# Computational notebook: mutations in a 77-residue minibinder

Target: Bacterial transferase hexapeptide repeat protein (the sequence may be one domain of it), MKKESADPFMDWKEKLMDKEQSGNETQKTVSPASPQATPCFVAKNATIVGNVTLGKDSTVWFQAVIRGDANRIEIGARTNIQDGTIIHVDHDAPTIVEDDVTVGHQCMLHGCTIKKGALVGMSSIVLNHAVIGENSLLGAGSLVTEGTVIPPSVLAFGRPARVIRPLTEEEIAKNQANITHYVENGHAYQQGQYGEV

Starting design, the first incumbent: MENFEALSDNELMTEIFNTAYEIEDNGETRELVRKLRRLLRVLKKRNPSRIKAVVNIFKYADQFDFDPSVPDYEKED

This is the structural model for those sequences.
Amino acid sequence: MKKESADPFMDWKEKLMDKEQSGNETQKTVSPASPQATPCFVAKNATIVGNVTLGKDSTVWFQAVIRGDANRIEIGARTNIQDGTIIHVDHDAPTIVEDDVTVGHQCMLHGCTIKKGALVGMSSIVLNHAVIGENSLLGAGSLVTEGTVIPPSVLAFGRPARVIRPLTEEEIAKNQANITHYVENGHAYQQGQYGEV
Amino acid sequence: MENFEALSDNELMTEIFNTAYEIEDNGETRELVRKLRRLLRVLKKRNPSRIKAVVNIFKYADQFDFDPSVPDYEKED
């Protein structure tokens, strides 16, 4: 007999939520980044408001909107938030994007957690209390519904997103090669290689 | 698909998870269990390290009615 129609990965959600609660003391005002947490590039036409923390060497690209007004938003070190991505929160759901994450173009992240090393494929939607596990790849155009936990080190895809298969170490490394590229490209933009943007 | 030996390892793993989700969505049938068992057997024979990755994911997903680490795919009929 199969269990009650629950997502096969529900135990990961409880485990991850416990960790998030232990660190979840909110601040309602914009906080300055730590002395070593200055992002390497924030586009002039990005909108960043409210309780938002940006980690060292993070990048926020053109027309991104990061609005931490109802709860906090944390963006980790070396994480890139690509063009047109919208990040918002709910009063009971902060958005936490950990270190070394790639968030592709035109994503919508709303009250979710993206664990270290994950890649969120362009045009994906990740809803309240969802978790994208460490080093996982969420395929472009995916919908991760409320409370869904994508396990670590998998390829997941679809509307709604489902695990397709595990990733190999080689695939994880390939997916993460983007991170270095975006940090380097952010430095180039900060140094004016493409003019004032 | 009837010729699972022709699939790549990634395609085999994809079919494993598709079949597991079909069981979850629509309930267990004899045909689906047999398909899943055969897919696991082919993958294990060809690439034992990849079967470990599949098993680890299933261990975290305890809602399936079978344990892929138990030797159903290792049993001979």
């Amino acid at each position: 007999m199969k269990k009650e129609s629950a997502d096969p990965f529900m135990d990961w959600k409880e485990k991850l939520m416990d960790k998030e609660q232990s660190g979840n003391e909110t601040q309602k005002t914009v906080s300055p980044a730590s002395p070593q947490a200055t992002p390497c590039f924030v586009a002039k036409n990005a909108t960043i408001v409210g309780n938002v923390t940006l980690g060292k060497d993070s990048t926020v690209w053109f027309q991104a909107v990061i609005r931490g007004d109802a709860n906090r938003i944390e963006i980790g070190a070396r994480t890139n938030i690509q063009d047109g991505t919208i990040i918002h929160v709910d009063h009971d759901a902060p958005t936490i994007v950990e270190d070394d994450v790639t968030v592709g173009h035109q994503c919508m992240l709303h009250g979710c957690t993206i664990k270290k090393g994950a890649l969120v494929g362009m045009s994906s939607i990740v809803l309240n209390h969802a978790v994208i596990g460490e080093n996982s790849l969420l395929g472009a155009g995916s919908l991760v519904t409320e409370g869904t936990v994508i396990p670590p080190s998998v390829l997941a895809f679809g509307r709604p997103a489902r695990v397709i298969r595990p990733l190999t170490e080689e695939e994880i490394a390939k997916n993460q090669a983007n991170i270095t590229h975006y940090v380097e490209n952010g430095h180039a933009y900060q140094q004016g290689q493409y003019g004032e943007v | 698909m009837e010729n699972f030996e022709a699939l790549s390892d990634n395609e085999l793993m994809t079919e494993i998870f598709n079949t597991a989700y079909e069981i979850e969505d629509n309930g267990e049938t004899r045909e689906l269990v047999r398909k899943l068992r055969r897919l696991l057997r082919v993958l294990k024979k060809r690439n034992p390290s990849r079967i470990k990755a599949v098993v680890n994911i299933f261990k975290y997903a305890d809602q399936f009615d079978f344990d892929p680490s138990v030797p159903d795919y290792e049993k001979e009929d």

Every structure and every outcome below was computed; no experiment has tested any of them.

## Trial 1: Y60F/D65Y

Both mutations fell in the binder's loop after helix 3. Y60 made only slight contact with the target's F9, and D65 had no steady partner on the target. Y60F removed a hydroxyl, while D65Y exchanged a negative charge for a large aromatic ring.

The affinity of the Y60F/D65Y variant was estimated to be lower than the incumbent's, so the starting design stayed. The variant's pose was too uncertain to assign contacts to either new side chain. Neither old residue held much of the interface, so the contacts do not explain the loss, and the two mutations cannot be separated.

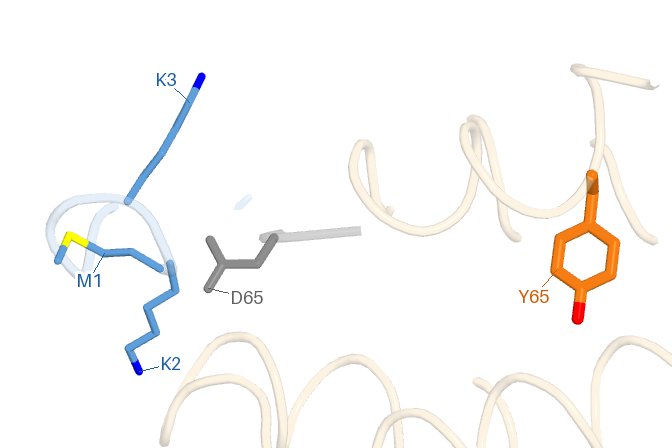
Close-up of D65Y, with the old side chain in gray, the new one in orange and target residues M1, K2 and K3 in blue; the variant is laid onto the incumbent's pose. Here and below, any dashes link polar atoms that lie close in one sampled model; the text follows the consensus of the predictions, so the two can differ.

## Trial 2: F17L

F17 sat in helix 1 of the binder, packed against V163 and R165 of the target. The mutation kept the position hydrophobic but replaced the aromatic ring with a smaller, branched side chain.

By prediction, F17L seemed to hurt badly, and the starting design remained the incumbent. The model did not settle on a pose that could be trusted, so L17 had no contacts to report. A likely reason is that leucine could not replace the broad surface the ring had offered to V163 and R165.

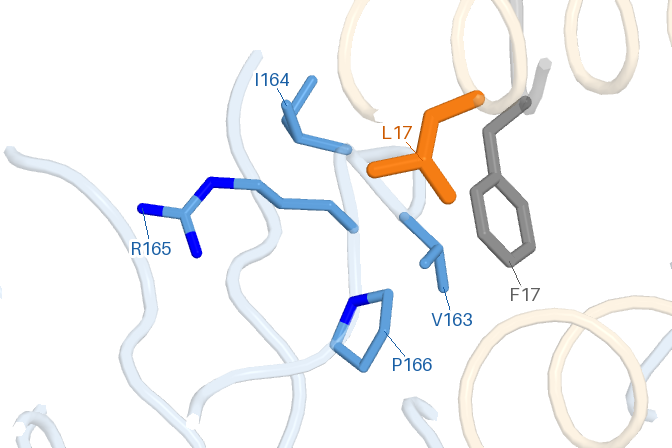
Close-up of F17L, with target residues V163, I164, R165 and P166; the variant is laid onto the incumbent's pose.

## Trial 3: N10D

N10 lay near the start of helix 1 and had no steady contact with the target. The mutation gave a side chain of nearly the same size a negative charge.

Entry for the N10D variant: predicted to be an equivalent binder. It was not carried forward. The pose shifted, and D10 now packed against the target's P166. That new contact brought no clear predicted gain, perhaps because a charged group has little to gain from a nonpolar proline.

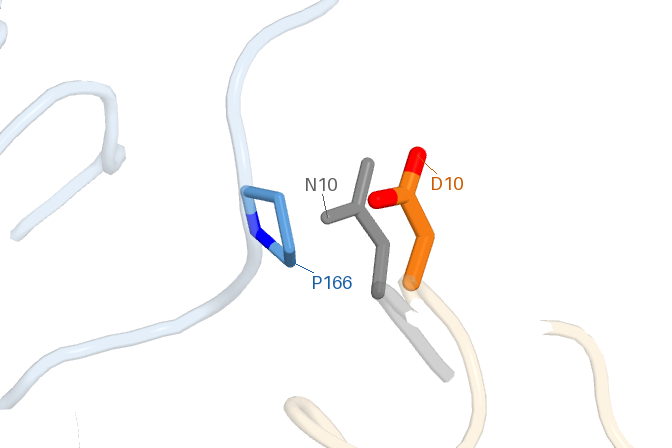
Close-up of N10D, with target residue P166; the old binder is laid onto the new pose.

## Trial 4: F17Y/G27S

F17, still packed on the target's V163 and R165, became tyrosine, which kept the ring and added a hydroxyl. G27, in the loop between helices 1 and 2, touched nothing steadily on the target and became serine.

Carrying F17Y/G27S, the binder was predicted to form a much weaker interaction with the target than the incumbent did. The starting design stayed. No reliable pose emerged for either new residue. The added hydroxyl may have suited the packed F17 position poorly, but G27S changed at the same time and could have contributed.

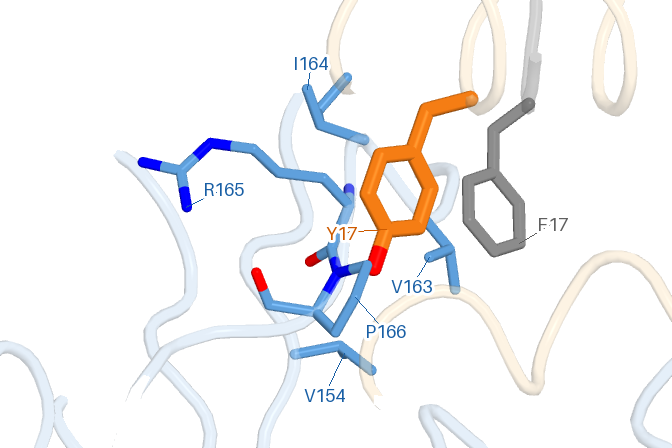
Close-up of F17Y, with target residues V154, V163, I164, R165 and P166; the variant is laid onto the incumbent's pose.

## Trial 5: N10Y/Y60F

N10, without a steady target contact, became a bulky tyrosine. In the same variant Y60, which only grazed the target's F9, lost its hydroxyl.

The variant's affinity was estimated to be lower than that of the incumbent, and neither mutation was kept. The predicted pose was again too doubtful to read. The large ring at position 10 may have been hard to fit beside the target, but this pair does not show which mutation was responsible.

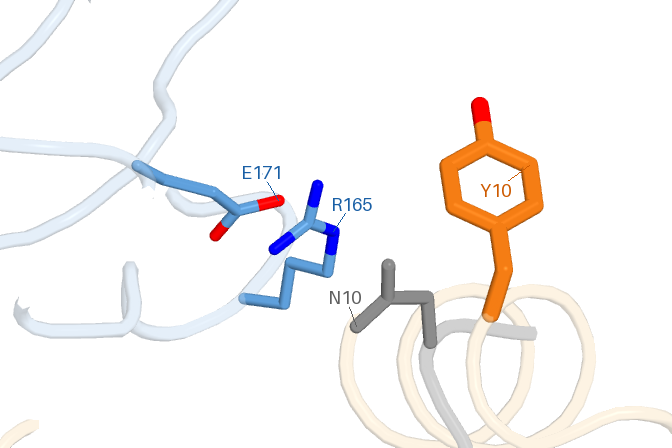
Close-up of N10Y, with target residues R165 and E171; the variant is laid onto the incumbent's pose.

## Trial 6: I57Y/D62L

I57, in helix 3, made slight contact with the target's F9. D62, in the following loop, had no steady contact. The mutations put a larger, partly polar ring at 57 and replaced a charge with a greasy side chain at 62.

The I57Y/D62L change seemed, in the model, to hurt severely, so the starting design was retained. Contacts could not be assigned with confidence. The old ones were too slight to account for so large a drop, and the cause stays open.

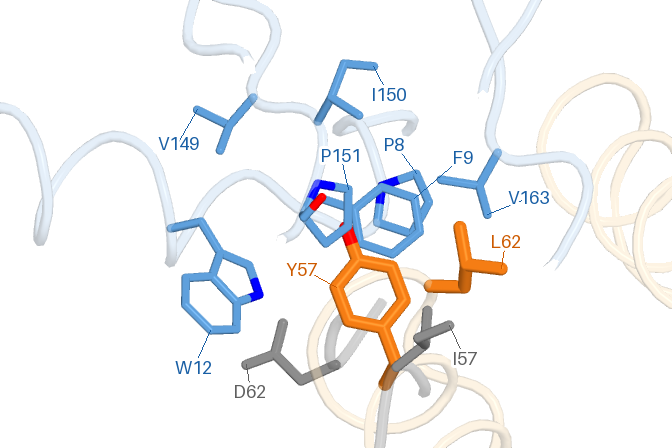
Close-up of I57Y and D62L, with target residues P8, F9, W12, V149, I150, P151 and V163; the variant is laid onto the incumbent's pose.

## Trial 7: M13A/R30K

M13, in helix 1, packed on the target's P166, and the mutation cut it back to a small methyl group. R30, in helix 2, had no steady target contact; lysine preserved its positive charge.

Entry for the M13A/R30K variant: predicted to be an improved binder. Both mutations were carried forward in the new incumbent. The pose shifted, leaving A13 in light contact with I164, R165 and P166 of the target, while K30 still had no steady contact. The smaller side chain may have let helix 1 settle differently, though the credit cannot be divided with certainty.

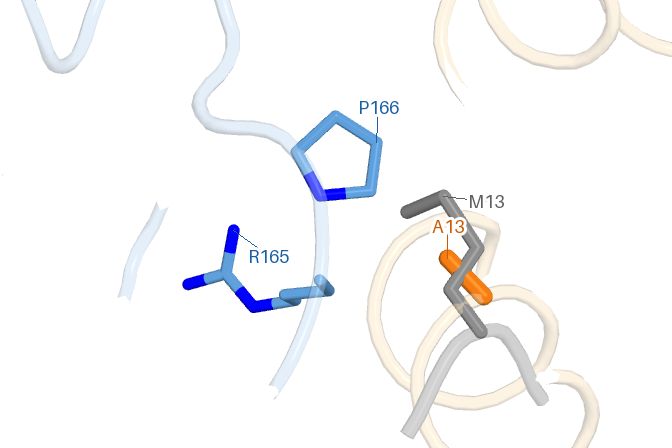
Close-up of M13A, with target residues R165 and P166.

## Trial 8: Y21I/R50D/I57E

In the new incumbent, Y21 of helix 1 packed on the target's R162, and its side chain hydrogen-bonded to the backbone of V163. In helix 3, R50 packed on T168 and hydrogen-bonded to the backbone of P166, despite lying near the like-charged R165. I57 now packed on V154 and P166.

Carrying Y21I/R50D/I57E, the binder was expected to interact far more weakly with the target than the incumbent. All three mutations were dropped. The new pose was not dependable. Isoleucine cannot make tyrosine's side-chain hydrogen bond, and glutamate places a charge where I57 met nonpolar residues; either could have contributed, as could R50D.

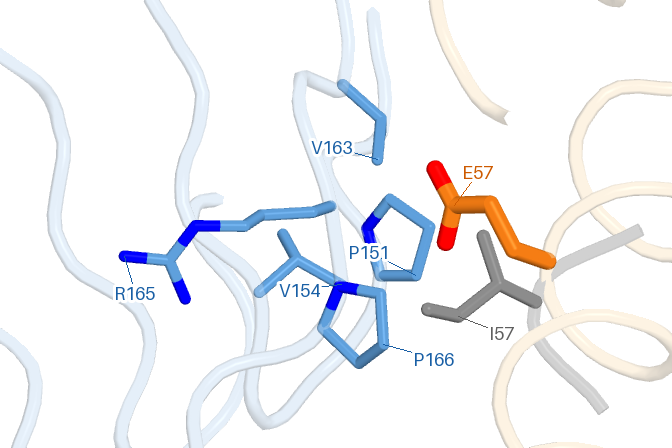
Close-up of I57E, with target residues P151, V154, V163, R165 and P166; the variant is laid onto the incumbent's pose.

## Trial 9: T14V

T14, in helix 1, made light contact with the target's I164 and R165. Valine is close to threonine in size but has a methyl group in place of the hydroxyl.

The affinity of the T14V variant was estimated to be far lower than the incumbent's, which therefore stayed. No trustworthy pose was available for V14. The loss of a polar group is the obvious chemical difference, but the faint contacts of T14 do not explain so large an effect.

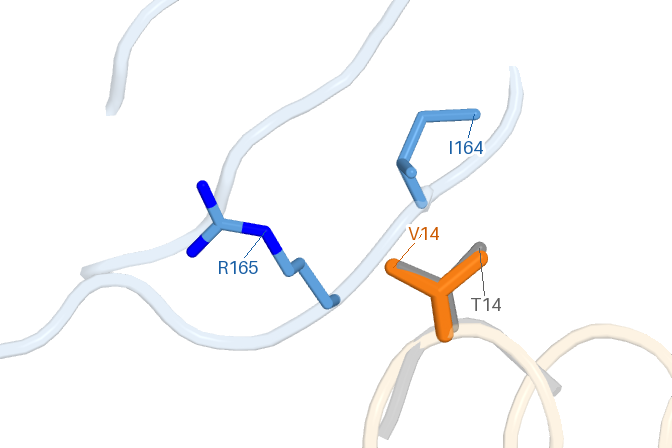
Close-up of T14V, with target residues I164 and R165; the variant is laid onto the incumbent's pose.

## Trial 10: I57K/Y60D

I57 packed on the target's V154 and P166, and Y60 lightly touched F9. The mutations gave position 57 a positive charge and position 60 a negative one.

The I57K/Y60D change was predicted to hurt strongly, and the incumbent was unchanged. Neither new residue could be placed with confidence. Charge at 57 probably fits poorly against valine and proline, although Y60D may share the blame.

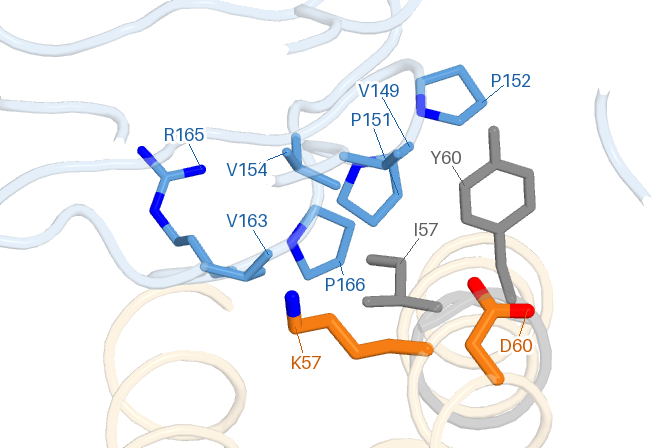
Close-up of I57K and Y60D, with target residues V149, P151, P152, V154, V163, R165 and P166; the variant is laid onto the incumbent's pose.

## Trial 11: F17Y/I57R/A61L

F17 now packed on the target's V163, I164 and R165, while I57 packed on V154 and P166. A61, in the loop, only brushed P151. The mutations added a hydroxyl at 17, a long charged side chain at 57 and more hydrophobic bulk at 61.

Entry for the F17Y/I57R/A61L variant: predicted to be a greatly impaired binder. The incumbent stayed. The model gave no clear placement for the new side chains. Polarity at 17 and charge at 57 both seem poor matches for packed positions, but their effects cannot be separated from that of A61L.

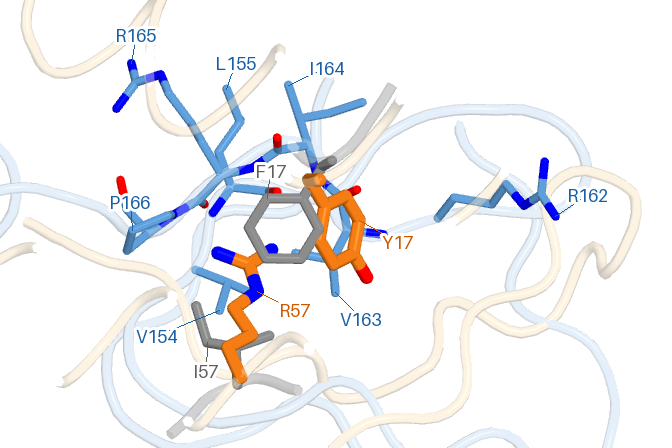
Close-up of F17Y and I57R, with target residues V154, L155, R162, V163, I164, R165 and P166; the variant is laid onto the incumbent's pose.

## Trial 12: D25E

D25, toward the end of helix 1, formed a salt bridge with the target's R162. Glutamate kept the negative charge on a side chain one carbon longer.

Carrying D25E, the binder was modelled as forming a much weaker interaction with the target than the incumbent. The mutation was rejected. The pose was too uncertain to show whether E25 still met R162. Since the charge was unchanged, the extra length is the likely problem.

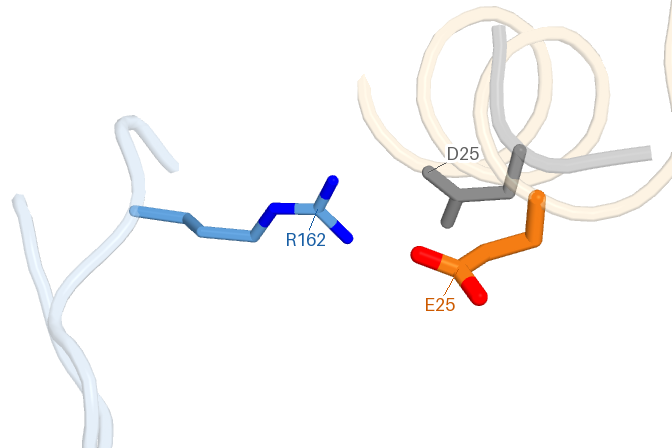
Close-up of D25E, with target residue R162; the variant is laid onto the incumbent's pose.

## Trial 13: D25N/A53S/Y60V

D25, paired with the target's R162, became neutral asparagine. A53, in helix 3 and packed on P166, became the slightly larger, polar serine. Y60, in light contact with F9, became the smaller, nonaromatic valine.

The variant's affinity was estimated to be far lower than that of the incumbent, so none of the mutations was kept. No contacts could be read with confidence. Asparagine cannot form a salt bridge with R162, which may explain part of the loss; the other changes remain possible contributors.

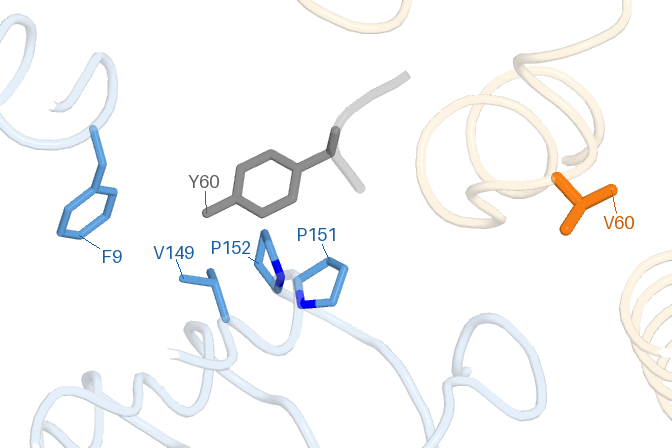
Close-up of Y60V, with target residues F9, V149, P151 and P152; the variant is laid onto the incumbent's pose.

## Trial 14: Y21K

Y21 packed on the target's R162 and used its side chain to hydrogen-bond to the backbone of V163. Lysine replaced the aromatic ring with a flexible, positively charged chain.

The Y21K change seemed, by prediction, to do great harm, and the incumbent held its place. K21 had no reliably modelled contacts. Placing a positive charge near R162, along with losing the ring, probably made this position less favorable.

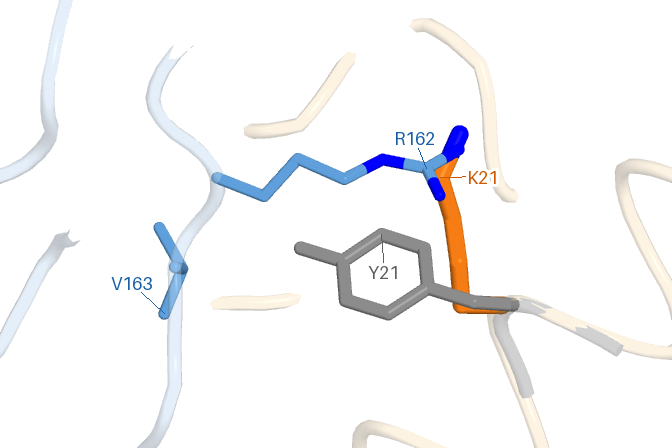
Close-up of Y21K, with target residues R162 and V163; the variant is laid onto the incumbent's pose.

## Trial 15: Q63V

Q63, in the loop after helix 3, had no steady target contact. The mutation replaced its polar side chain with a compact hydrophobic one.

Entry for the Q63V variant: predicted to be a greatly improved binder. Q63V joined M13A and R30K in the new incumbent. V63 packed on V163 of the target, and T14 of the binder now packed on I164. The likely gain was hydrophobic contact where glutamine had offered none that was steady.

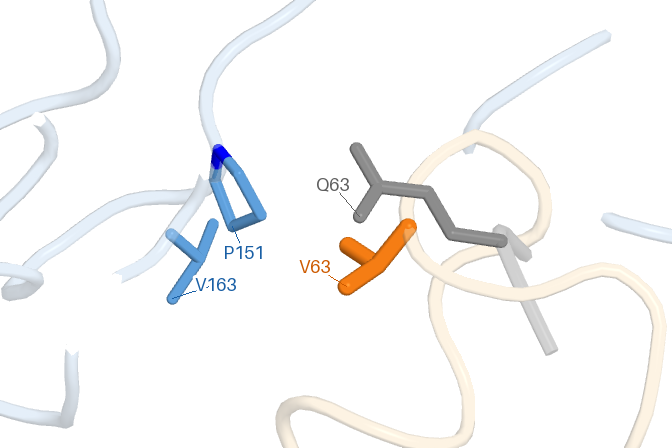
Close-up of Q63V, with target residues P151 and V163; the old binder is laid onto the new pose.

## Trial 16: N18Q/A53K/A61P

N18, in helix 1, and A61, in the loop, had no steady target contacts. A53, in helix 3, packed on the target's P166. The mutations lengthened a polar side chain at 18, introduced a long positive one at 53 and placed a rigid proline at 61.

Carrying N18Q/A53K/A61P, the binder was predicted to form a stronger interaction with the target than the incumbent. All three mutations were carried forward. The pose shifted: K53 still packed on P166 and gained a salt bridge with the target's E169, while Y60 lost its packing on F9. Q18 and P61 touched nothing steadily. The new charge pair offers a plausible reason, but the trial does not isolate A53K.

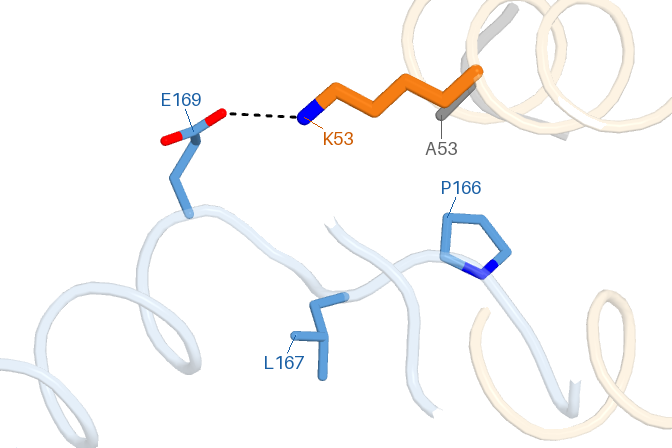
Close-up of A53K, with target residues P166, L167 and E169.

## Trial 17: E24D/Y60K

E24, in helix 1, made slight contact with the target's R162; aspartate kept its charge on a shorter side chain. Y60, in the shifted pose, packed on V149, P151 and P152, and lysine replaced its ring with a charged chain.

The affinity of the E24D/Y60K variant was estimated to be far lower than the incumbent's, and both mutations were discarded. D24 had no steady target contact, and K60 packed only on P151. Losing the aromatic surface against this nonpolar patch is a likely cause, though E24D may also have mattered.

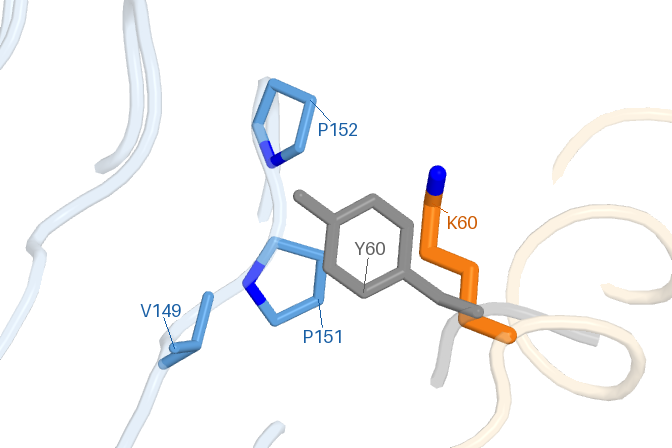
Close-up of Y60K, with target residues V149, P151 and P152.

## Trial 18: N10Y

N10 now packed on the target's R165. The mutation replaced its small polar side chain with a large aromatic one, this time with no other change.

In the model, N10Y seemed to hurt strongly, and the incumbent was kept. The pose shifted and Y10 packed on the target's T168. R50 lost both its hydrogen bond to the backbone of P166 and its proximity to R165, and K53 lost its salt bridge with E169. The added bulk probably displaced the binder from a better arrangement.

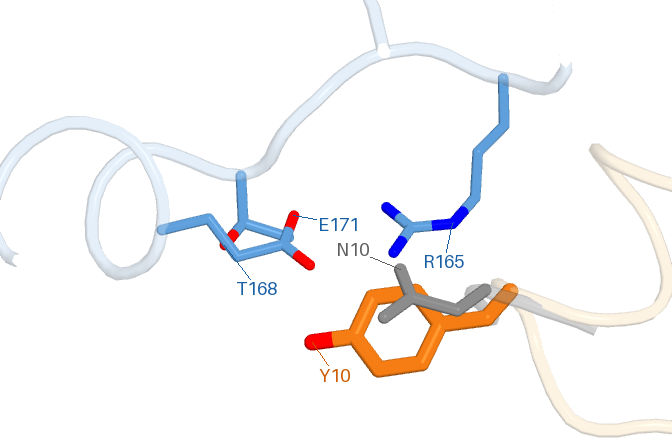
Close-up of N10Y, with target residues R165, T168 and E171.

## Best design and what the target wants

The best design carried M13A, R30K, Q63V, N18Q, A53K and A61P, and its predicted binding was far better than that of the starting design: MENFEALSDNELATEIFQTAYEIEDNGETKELVRKLRRLLRVLKKRNPSRIKKVVNIFKYPDVFDFDPSVPDYEKED

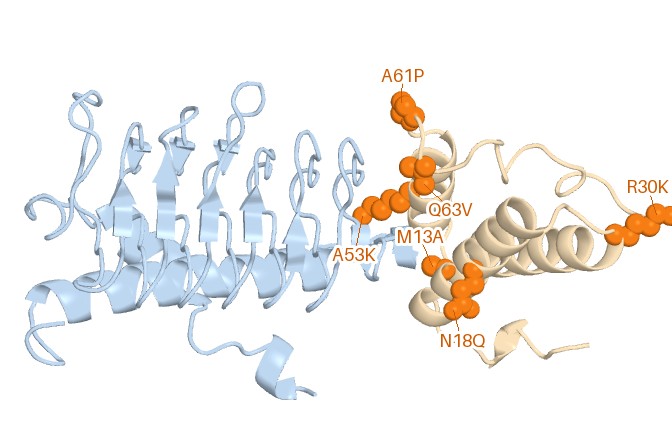
The whole final complex, with the target in pale blue, the binder in pale orange and the side chains that differ from the start as orange spheres.

The predictions favored a binder that lays helix 1 along the target's R162 to P166 strand and supports it with helix 3 and the loop that follows. Position 17 favored phenylalanine: leucine alone was costly, and tyrosine appeared only in losing combinations. Position 21 favored tyrosine, which combines a ring with a side-chain hydrogen bond to the backbone of V163; lysine alone fared badly.

Position 25 favored aspartate opposite R162. Even glutamate, with the same charge, was predicted to be much worse. Position 10 tolerated aspartate in the starting design, but tyrosine was harmful in the later one, so a small side chain looks safer there. Position 14 favored threonine over valine, for reasons the contacts leave unclear.

On helix 3, position 57 was best left as isoleucine against V154 and P166. Tyrosine and charged replacements all appeared in losing variants, though never alone. Lysine at 53 may help by pairing with E169, and R50 appears useful through its hydrogen bond to the backbone of P166, but neither effect was isolated.

In the loop, valine at 63 had the clearest support, since that mutation was tested alone and predicted to help greatly. Tyrosine at 60 suits the nonpolar patch of V149, P151 and P152; every replacement lost, always alongside another mutation. Alanine at 13 was part of an improvement, but its own share is unknown. Overall, the predictions favor keeping the aromatic and hydrophobic contacts, matching charges to R162 and E169, and avoiding bulk at position 10 or charge at position 57.